Side-chain variants of a nanobody modelled against thioredoxin

The target was thioredoxin: MSVIEIKTKSDFDTLIKKTPFVAVQAHATWCGPCKAISPMFNKHAASLAIENTYAFARFDTDEVPDLAQEFGIRSIPAFFLFENGEKTSNLSGANPPALKKAVESLSEKAKAEGGKISTNEEF

The starting nanobody, numbered sequentially rather than by an antibody scheme, was: QLQLVESGGGLVQAGGSMRLSCAASGSIIGIRMGWHRQAPGKQRELVAAIEGGKLRYDDSVKGRFTISRDNTKNTVYLQMNSLKVEDTAVYYCARVDWNEYMALWYWGQGTQVTVSS

Co-folded model of the target and the binder:
Amino acid sequence: MSVIEIKTKSDFDTLIKKTPFVAVQAHATWCGPCKAISPMFNKHAASLAIENTYAFARFDTDEVPDLAQEFGIRSIPAFFLFENGEKTSNLSGANPPALKKAVESLSEKAKAEGGKISTNEEF
Amino acid sequence: QLQLVESGGGLVQAGGSMRLSCAASGSIIGIRMGWHRQAPGKQRELVAAIEGGKLRYDDSVKGRFTISRDNTKNTVYLQMNSLKVEDTAVYYCARVDWNEYMALWYWGQGTQVTVSS
């Protein structure tokens, strides 16, 4: 599955409400270290994302400044991991081993969730 | 220690012009420099940026604002023409340093621009 491009803070809020696990990259198009790590984030999304359970998203700090302020962005790339709508961890910088460990740890939780509630009934 | 000092703000009538300056304590050659603004009750947003020969403007200011720099004075400028009331904000100079690991923002203290009708 591909990385979801977040265009507004409202889009982000909707995503974390409906998706139990979310990995988010903050970036900008001019950011060299962001360009260097984005392909790895894309690969993780392709291999680890689970429809309706584990989503990978990205937002541009220049295009979504209210979300950037909410996350307290002082440097990019930055990564934020969400479980059931709550931020549970964050990473700063283009650090492939740390990113891999974080998104794979969340994947193990998402696989367990998906297996137990693959037919999740809301209301 | 990087320092950015904005100046040139103040009160101006709608339709008027104003030029902001940002003096940096170190060289700006090859450095991404920019202007951001924060209106009352709103988030800080990008207005204009310059990196090498590349320029970027927010759509709301295109054709009205011009970013430029003087590398010999380590100074970045924002020429603001055809000002509107909605341009009222604190304007911040931004500098972005980076390495292979990350890009970091450094900010000035801001200068108030107030556009009256």

All structures and binding outcomes described here were predictions, with no experimental measurement behind them.

The first step, Asn99→Asp, altered a residue of the binder's CDR3 loop that only grazed target Pro33. The variant's engagement with the target likely remained steady, and the starting design stayed the reference, the best design so far. Aspartate grazed Pro33 too, probably too lightly for its charge to matter.

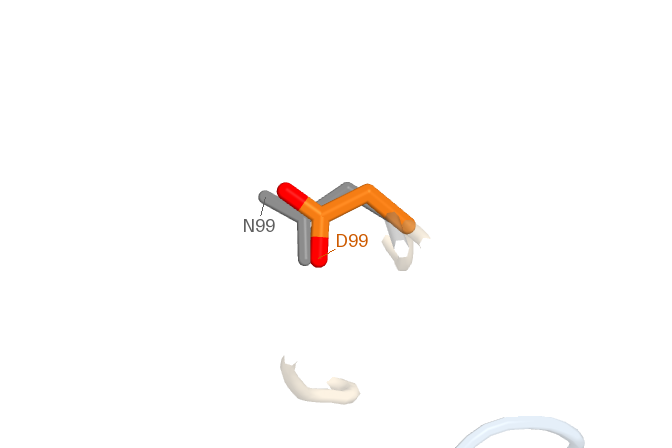
Asn99→Asp, with the old side chain gray and the new one orange; target residues, blue in close-ups, are too distant to appear here. Each close-up shows one of several predicted models, with close polar atoms joined by dashes; the text follows the consensus of the predictions, so the two can differ.

The next step paired Arg56→Thr in CDR2 with Trp105→Tyr in CDR3. Arg56 had formed a salt bridge with target Asp62, while Trp105 lay against target Trp30, Arg74, Ser75 and Ile76 and shared a backbone hydrogen bond with Arg74. For this variant, binding probably deteriorated, and neither swap was kept. Thr56 made no lasting contact. Tyr105 retained Trp30, Ile76 and the backbone bond and added a hydrogen bond to target Thr61, but lost the packing against Arg74 and Ser75. Either swap could have been responsible.

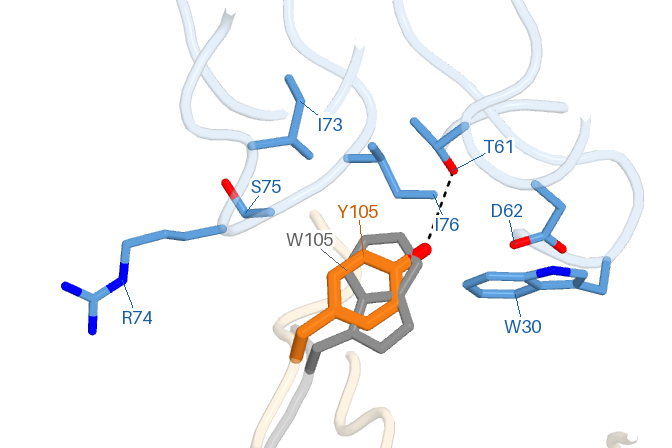
Trp105→Tyr among target Trp30, Thr61, Asp62 and Ile73 to Ile76.

Val96→Phe replaced a CDR3 residue that rested on target Trp30. Introduced into the binder, it gave a severely compromised predicted affinity and was discarded. The complex could not be modelled with confidence, so crowding of Trp30 by the bulky ring was only a plausible explanation.

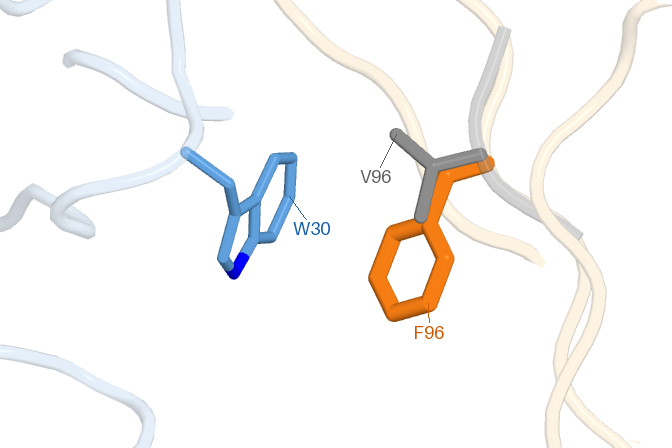
Val96→Phe beside target Trp30.

Val96→Ile added a single carbon at the same contact with target Trp30. This variant's engagement likely faded sharply, and valine stayed. Again no reliable binding arrangement emerged. Taken together, the two swaps suggested a space with little room for anything larger than valine.

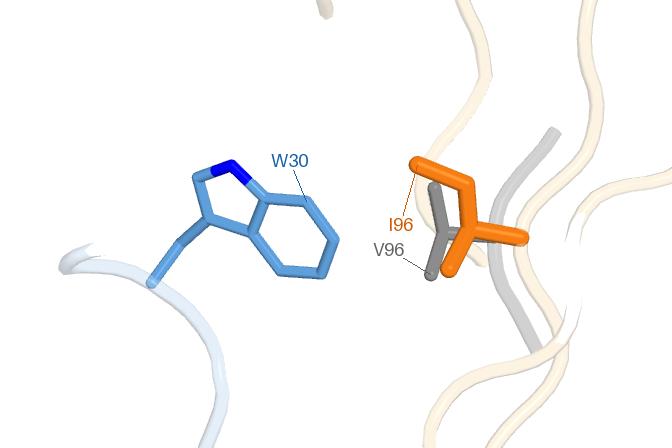
Val96→Ile next to target Trp30.

Met102→Arg and Leu104→Glu were made together in CDR3, where methionine had lain against target Ser92 and Gly93, and leucine against target Arg74 and Ser75. For this variant, binding probably improved greatly, and it became the reference. Arg102 only brushed target Pro33, Ser75, Ile76, Pro77, Ser92 and Gly93, while Glu104 rested on Ser75. Polar side chains may have suited this partly polar surface, with glutamate perhaps complementing the charge of Arg74. No salt bridge appeared, however, and neither swap could be credited alone.

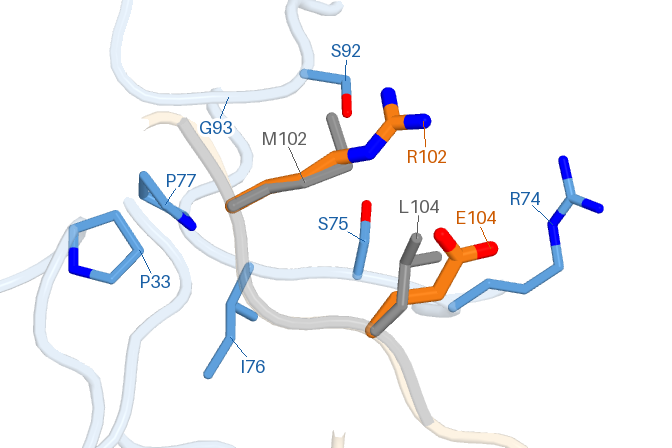
Met102→Arg and Leu104→Glu with target Pro33, Arg74 to Pro77, Ser92 and Gly93.

Ile31→Tyr changed a CDR1 residue with no persistent target contact. The swap gave an improved predicted affinity and was carried into the reference. Tyr31 made no stable contact either, and binder Trp98 lost its packing against target Gly32, so the contacts did not explain the gain.

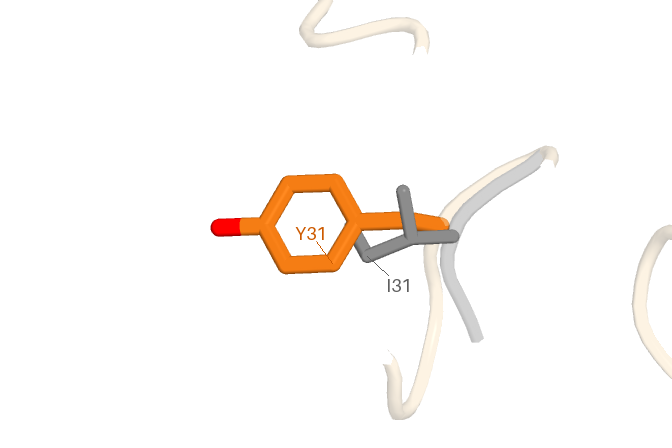
Ile31→Tyr, with no target residue near enough to be drawn.

Asn99→Asp was then made on this reference, in which asparagine still skimmed target Pro33. Engagement likely held steady, and the swap was not retained. Aspartate kept the glancing contact, and binder Arg56 gained packing against target Asp62 without evident benefit. Position 99 again seemed peripheral.

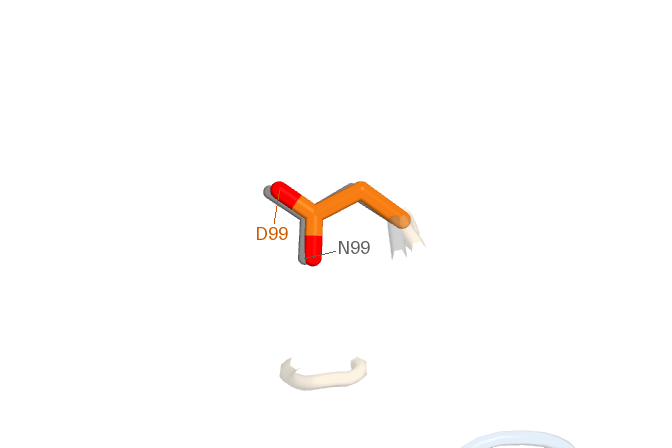
Asn99→Asp, with no target residue within drawing range.

Trp105→Tyr was next made alone, replacing the ring that spanned target Trp30, Arg74, Ser75 and Ile76. For this variant, binding probably deteriorated steeply, and tryptophan stayed. Tyr105 held only Trp30, and the backbone hydrogen bond to Arg74 was gone. The broad indole apparently bridged Trp30 and the Arg74 to Ile76 loop better than a single ring could.

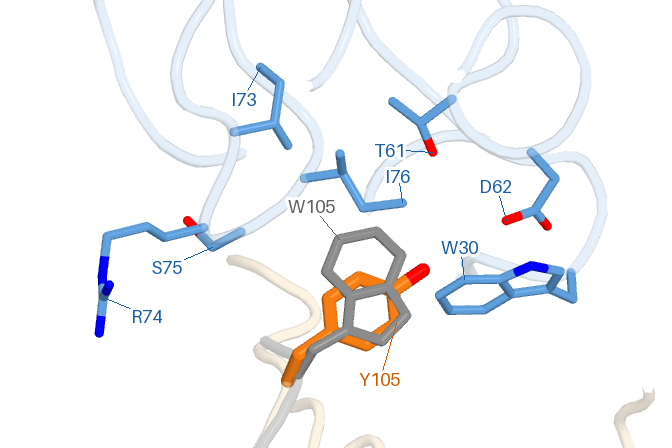
Trp105→Tyr with target Trp30, Thr61, Asp62 and Ile73 to Ile76.

Trp98→Met altered a CDR3 residue that had touched target Trp30 in the starting design but had no settled contact in the reference. The swap improved the predicted affinity, and the variant became the reference. Met98 nestled against target Trp30, Cys31 and Pro33, at thioredoxin's active site. A flexible, nonpolar chain probably followed this surface more closely than a rigid ring.

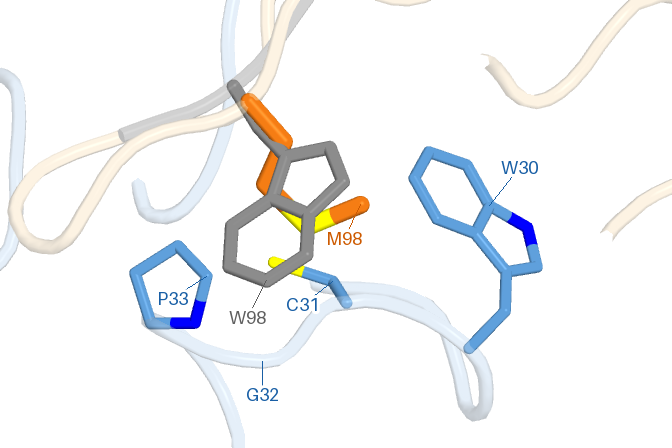
Trp98→Met beside target Trp30, Cys31, Gly32 and Pro33.

Met98→Leu then put a branched chain at that contact with target Trp30, Cys31 and Pro33. The variant's engagement likely faded, so methionine was kept. Leucine reached only Pro33, suggesting that length and flexibility mattered here as well as hydrophobicity.

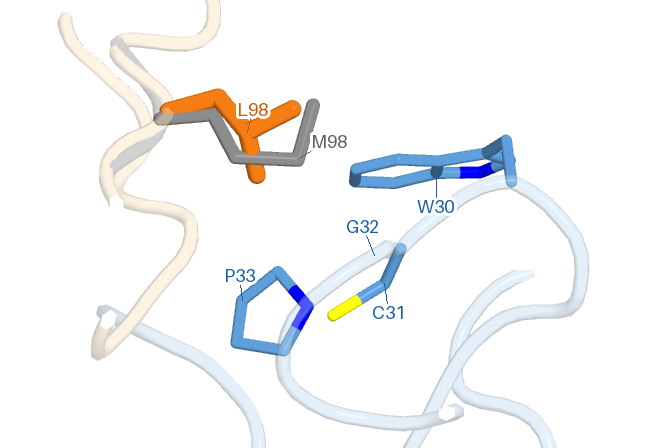
Met98→Leu alongside target Trp30 to Pro33.

Tyr101→Phe removed the hydroxyl from a CDR3 residue whose backbone was hydrogen-bonded to that of target Ala94. For this variant, binding probably persisted unchanged, and the reference stood. Phe101 made the same bond, which presumably had no need of the hydroxyl.

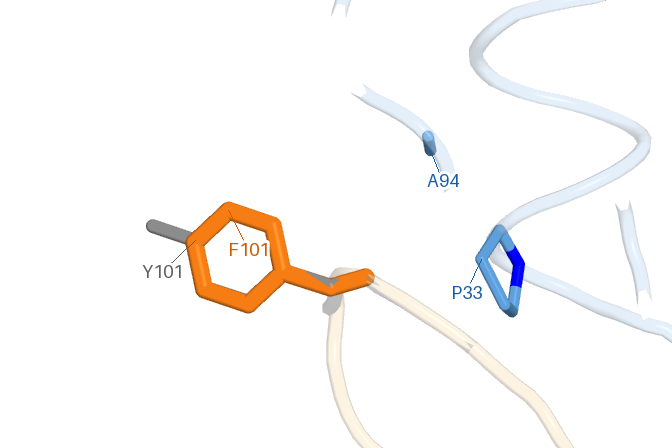
Tyr101→Phe with target Pro33 and Ala94.

Tyr101→Ala and Trp105→Met together changed the backbone partner of target Ala94 and the ring lying across target Trp30 and Arg74 to Ile76. The pair gave a heavily compromised predicted affinity and was dropped. Both positions kept their backbone bonds, but Met105 packed against Trp30 alone, and binder Glu45 lost contact with target Pro65. Given the earlier tyrosine swap at 105, loss of the indole was the likelier cause, although a cost from Ala101 could not be excluded.

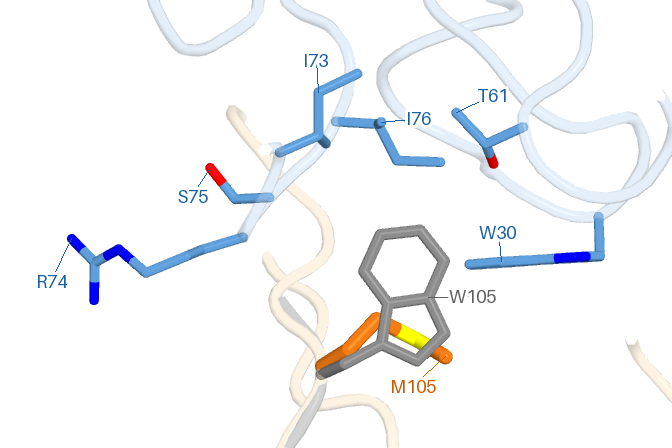
Trp105→Met among target Trp30, Thr61 and Ile73 to Ile76.

Arg56→Ser replaced the binder's salt-bridge partner for target Asp62. Engagement likely remained steady, and the reference kept arginine. Ser56 made no sustained contact, so the bridge seemed to contribute little, as is common when water competes for the charges. This also hinted that tyrosine had caused the loss in the earlier pairing of Arg56→Thr with Trp105→Tyr.

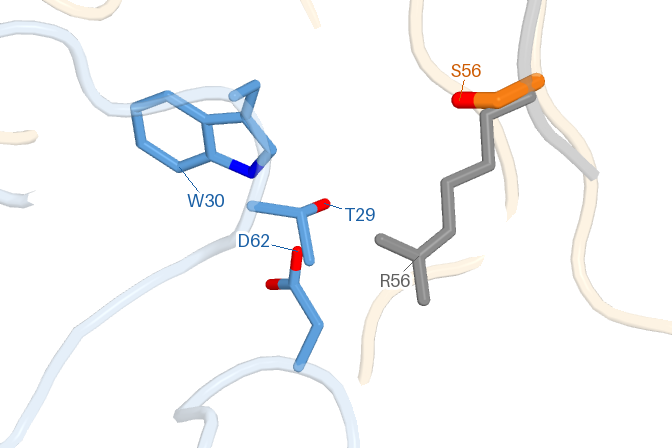
Arg56→Ser near target Thr29, Trp30 and Asp62.

Glu100→Ala and Arg102→Lys came together in CDR3. Glu100 had lightly touched target Pro33 and Ala94, while Arg102 skirted target Pro33, Ser75 to Pro77, Ser92 and Gly93. For this variant, binding probably stayed much the same, and neither swap was adopted. Both new residues kept those faint contacts, and binder Arg44 gained a backbone hydrogen bond to target Gln69. Such loosely held positions appeared tolerant of change.

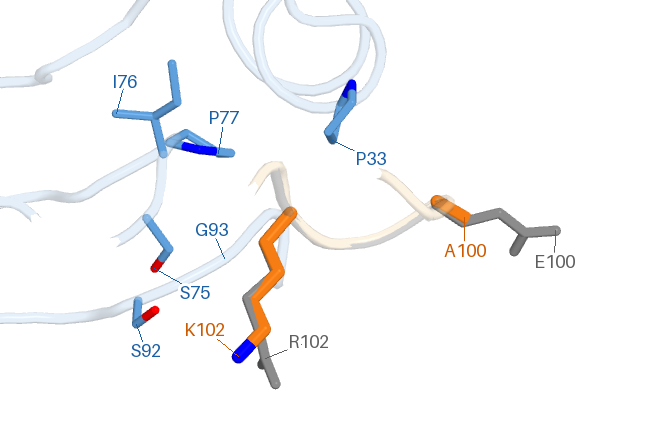
Glu100→Ala and Arg102→Lys with target Pro33, Ser75 to Pro77, Ser92 and Gly93.

Arg102→Gln placed a neutral amide where arginine had skirted that same patch. Introduced into the binder, it conserved the predicted affinity, and the reference was unchanged. Gln102 formed a hydrogen bond to target Ser75, and a positive charge at this position therefore seemed unnecessary.

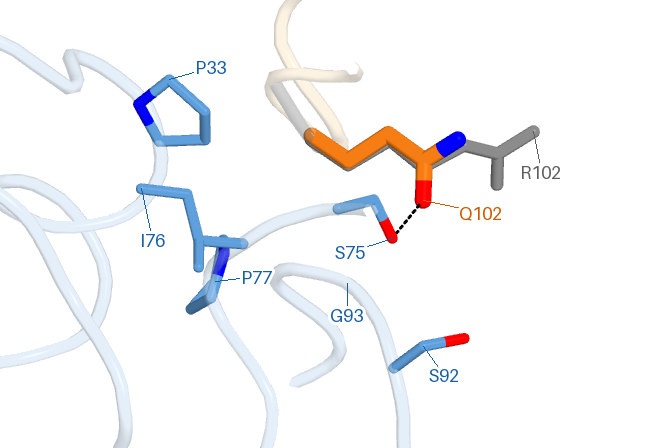
Arg102→Gln beside target Pro33, Ser75 to Pro77, Ser92 and Gly93.

Ala103→Val enlarged a CDR3 residue that sat against target Trp30 and shared a backbone hydrogen bond with target Ile76. The variant's engagement likely fell sharply, and alanine was retained. Val103 kept both interactions and also reached target Pro33, but binder Glu45, Leu46 and Met98 lost their packing against target Pro65, Asp62 and Cys31, respectively. The added bulk may have wedged the partners apart elsewhere.

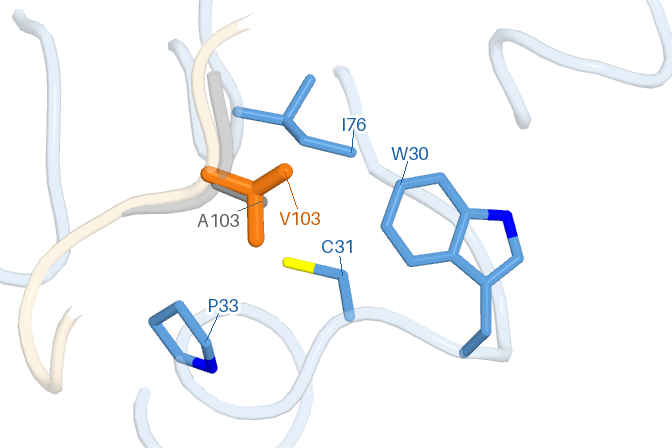
Ala103→Val among target Trp30, Cys31, Pro33 and Ile76.

The best design of the series carried Ile31→Tyr, Trp98→Met, Met102→Arg and Leu104→Glu. It had a confidently modelled interface and was predicted to bind far better than the start. Its sequence was: QLQLVESGGGLVQAGGSMRLSCAASGSIIGYRMGWHRQAPGKQRELVAAIEGGKLRYDDSVKGRFTISRDNTKNTVYLQMNSLKVEDTAVYYCARVDMNEYRAEWYWGQGTQVTVSS

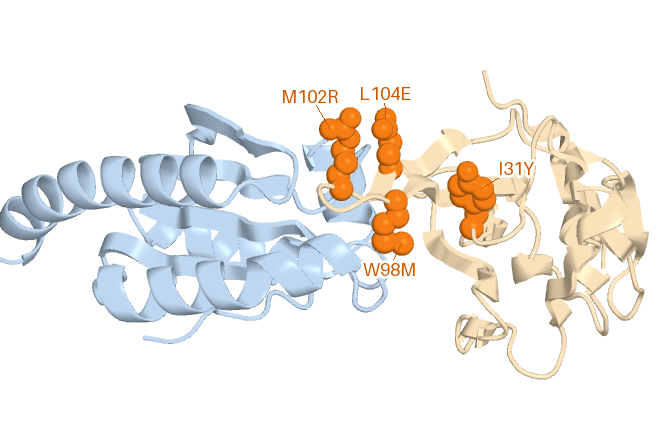
The whole final complex, with the target pale blue, the binder pale orange and the side chains that differ from the start as orange spheres.

Overall, the predictions favored a binder whose CDR3 fitted closely around target Trp30 and made backbone hydrogen bonds to target Arg74, Ile76 and Ala94. In the binder, they preferred the broad ring of tryptophan at 105, the compact valine at 96 and alanine at 103, and a flexible methionine at 98. They also favored a polar residue at 102 together with glutamate at 104 and, for reasons the contacts left open, tyrosine at 31. Positions 56, 99 and 100 appeared permissive, and 101 accepted phenylalanine. The changes to avoid were extra bulk at 96 or 103, a smaller side chain at 105, and leucine or tryptophan in place of Met98.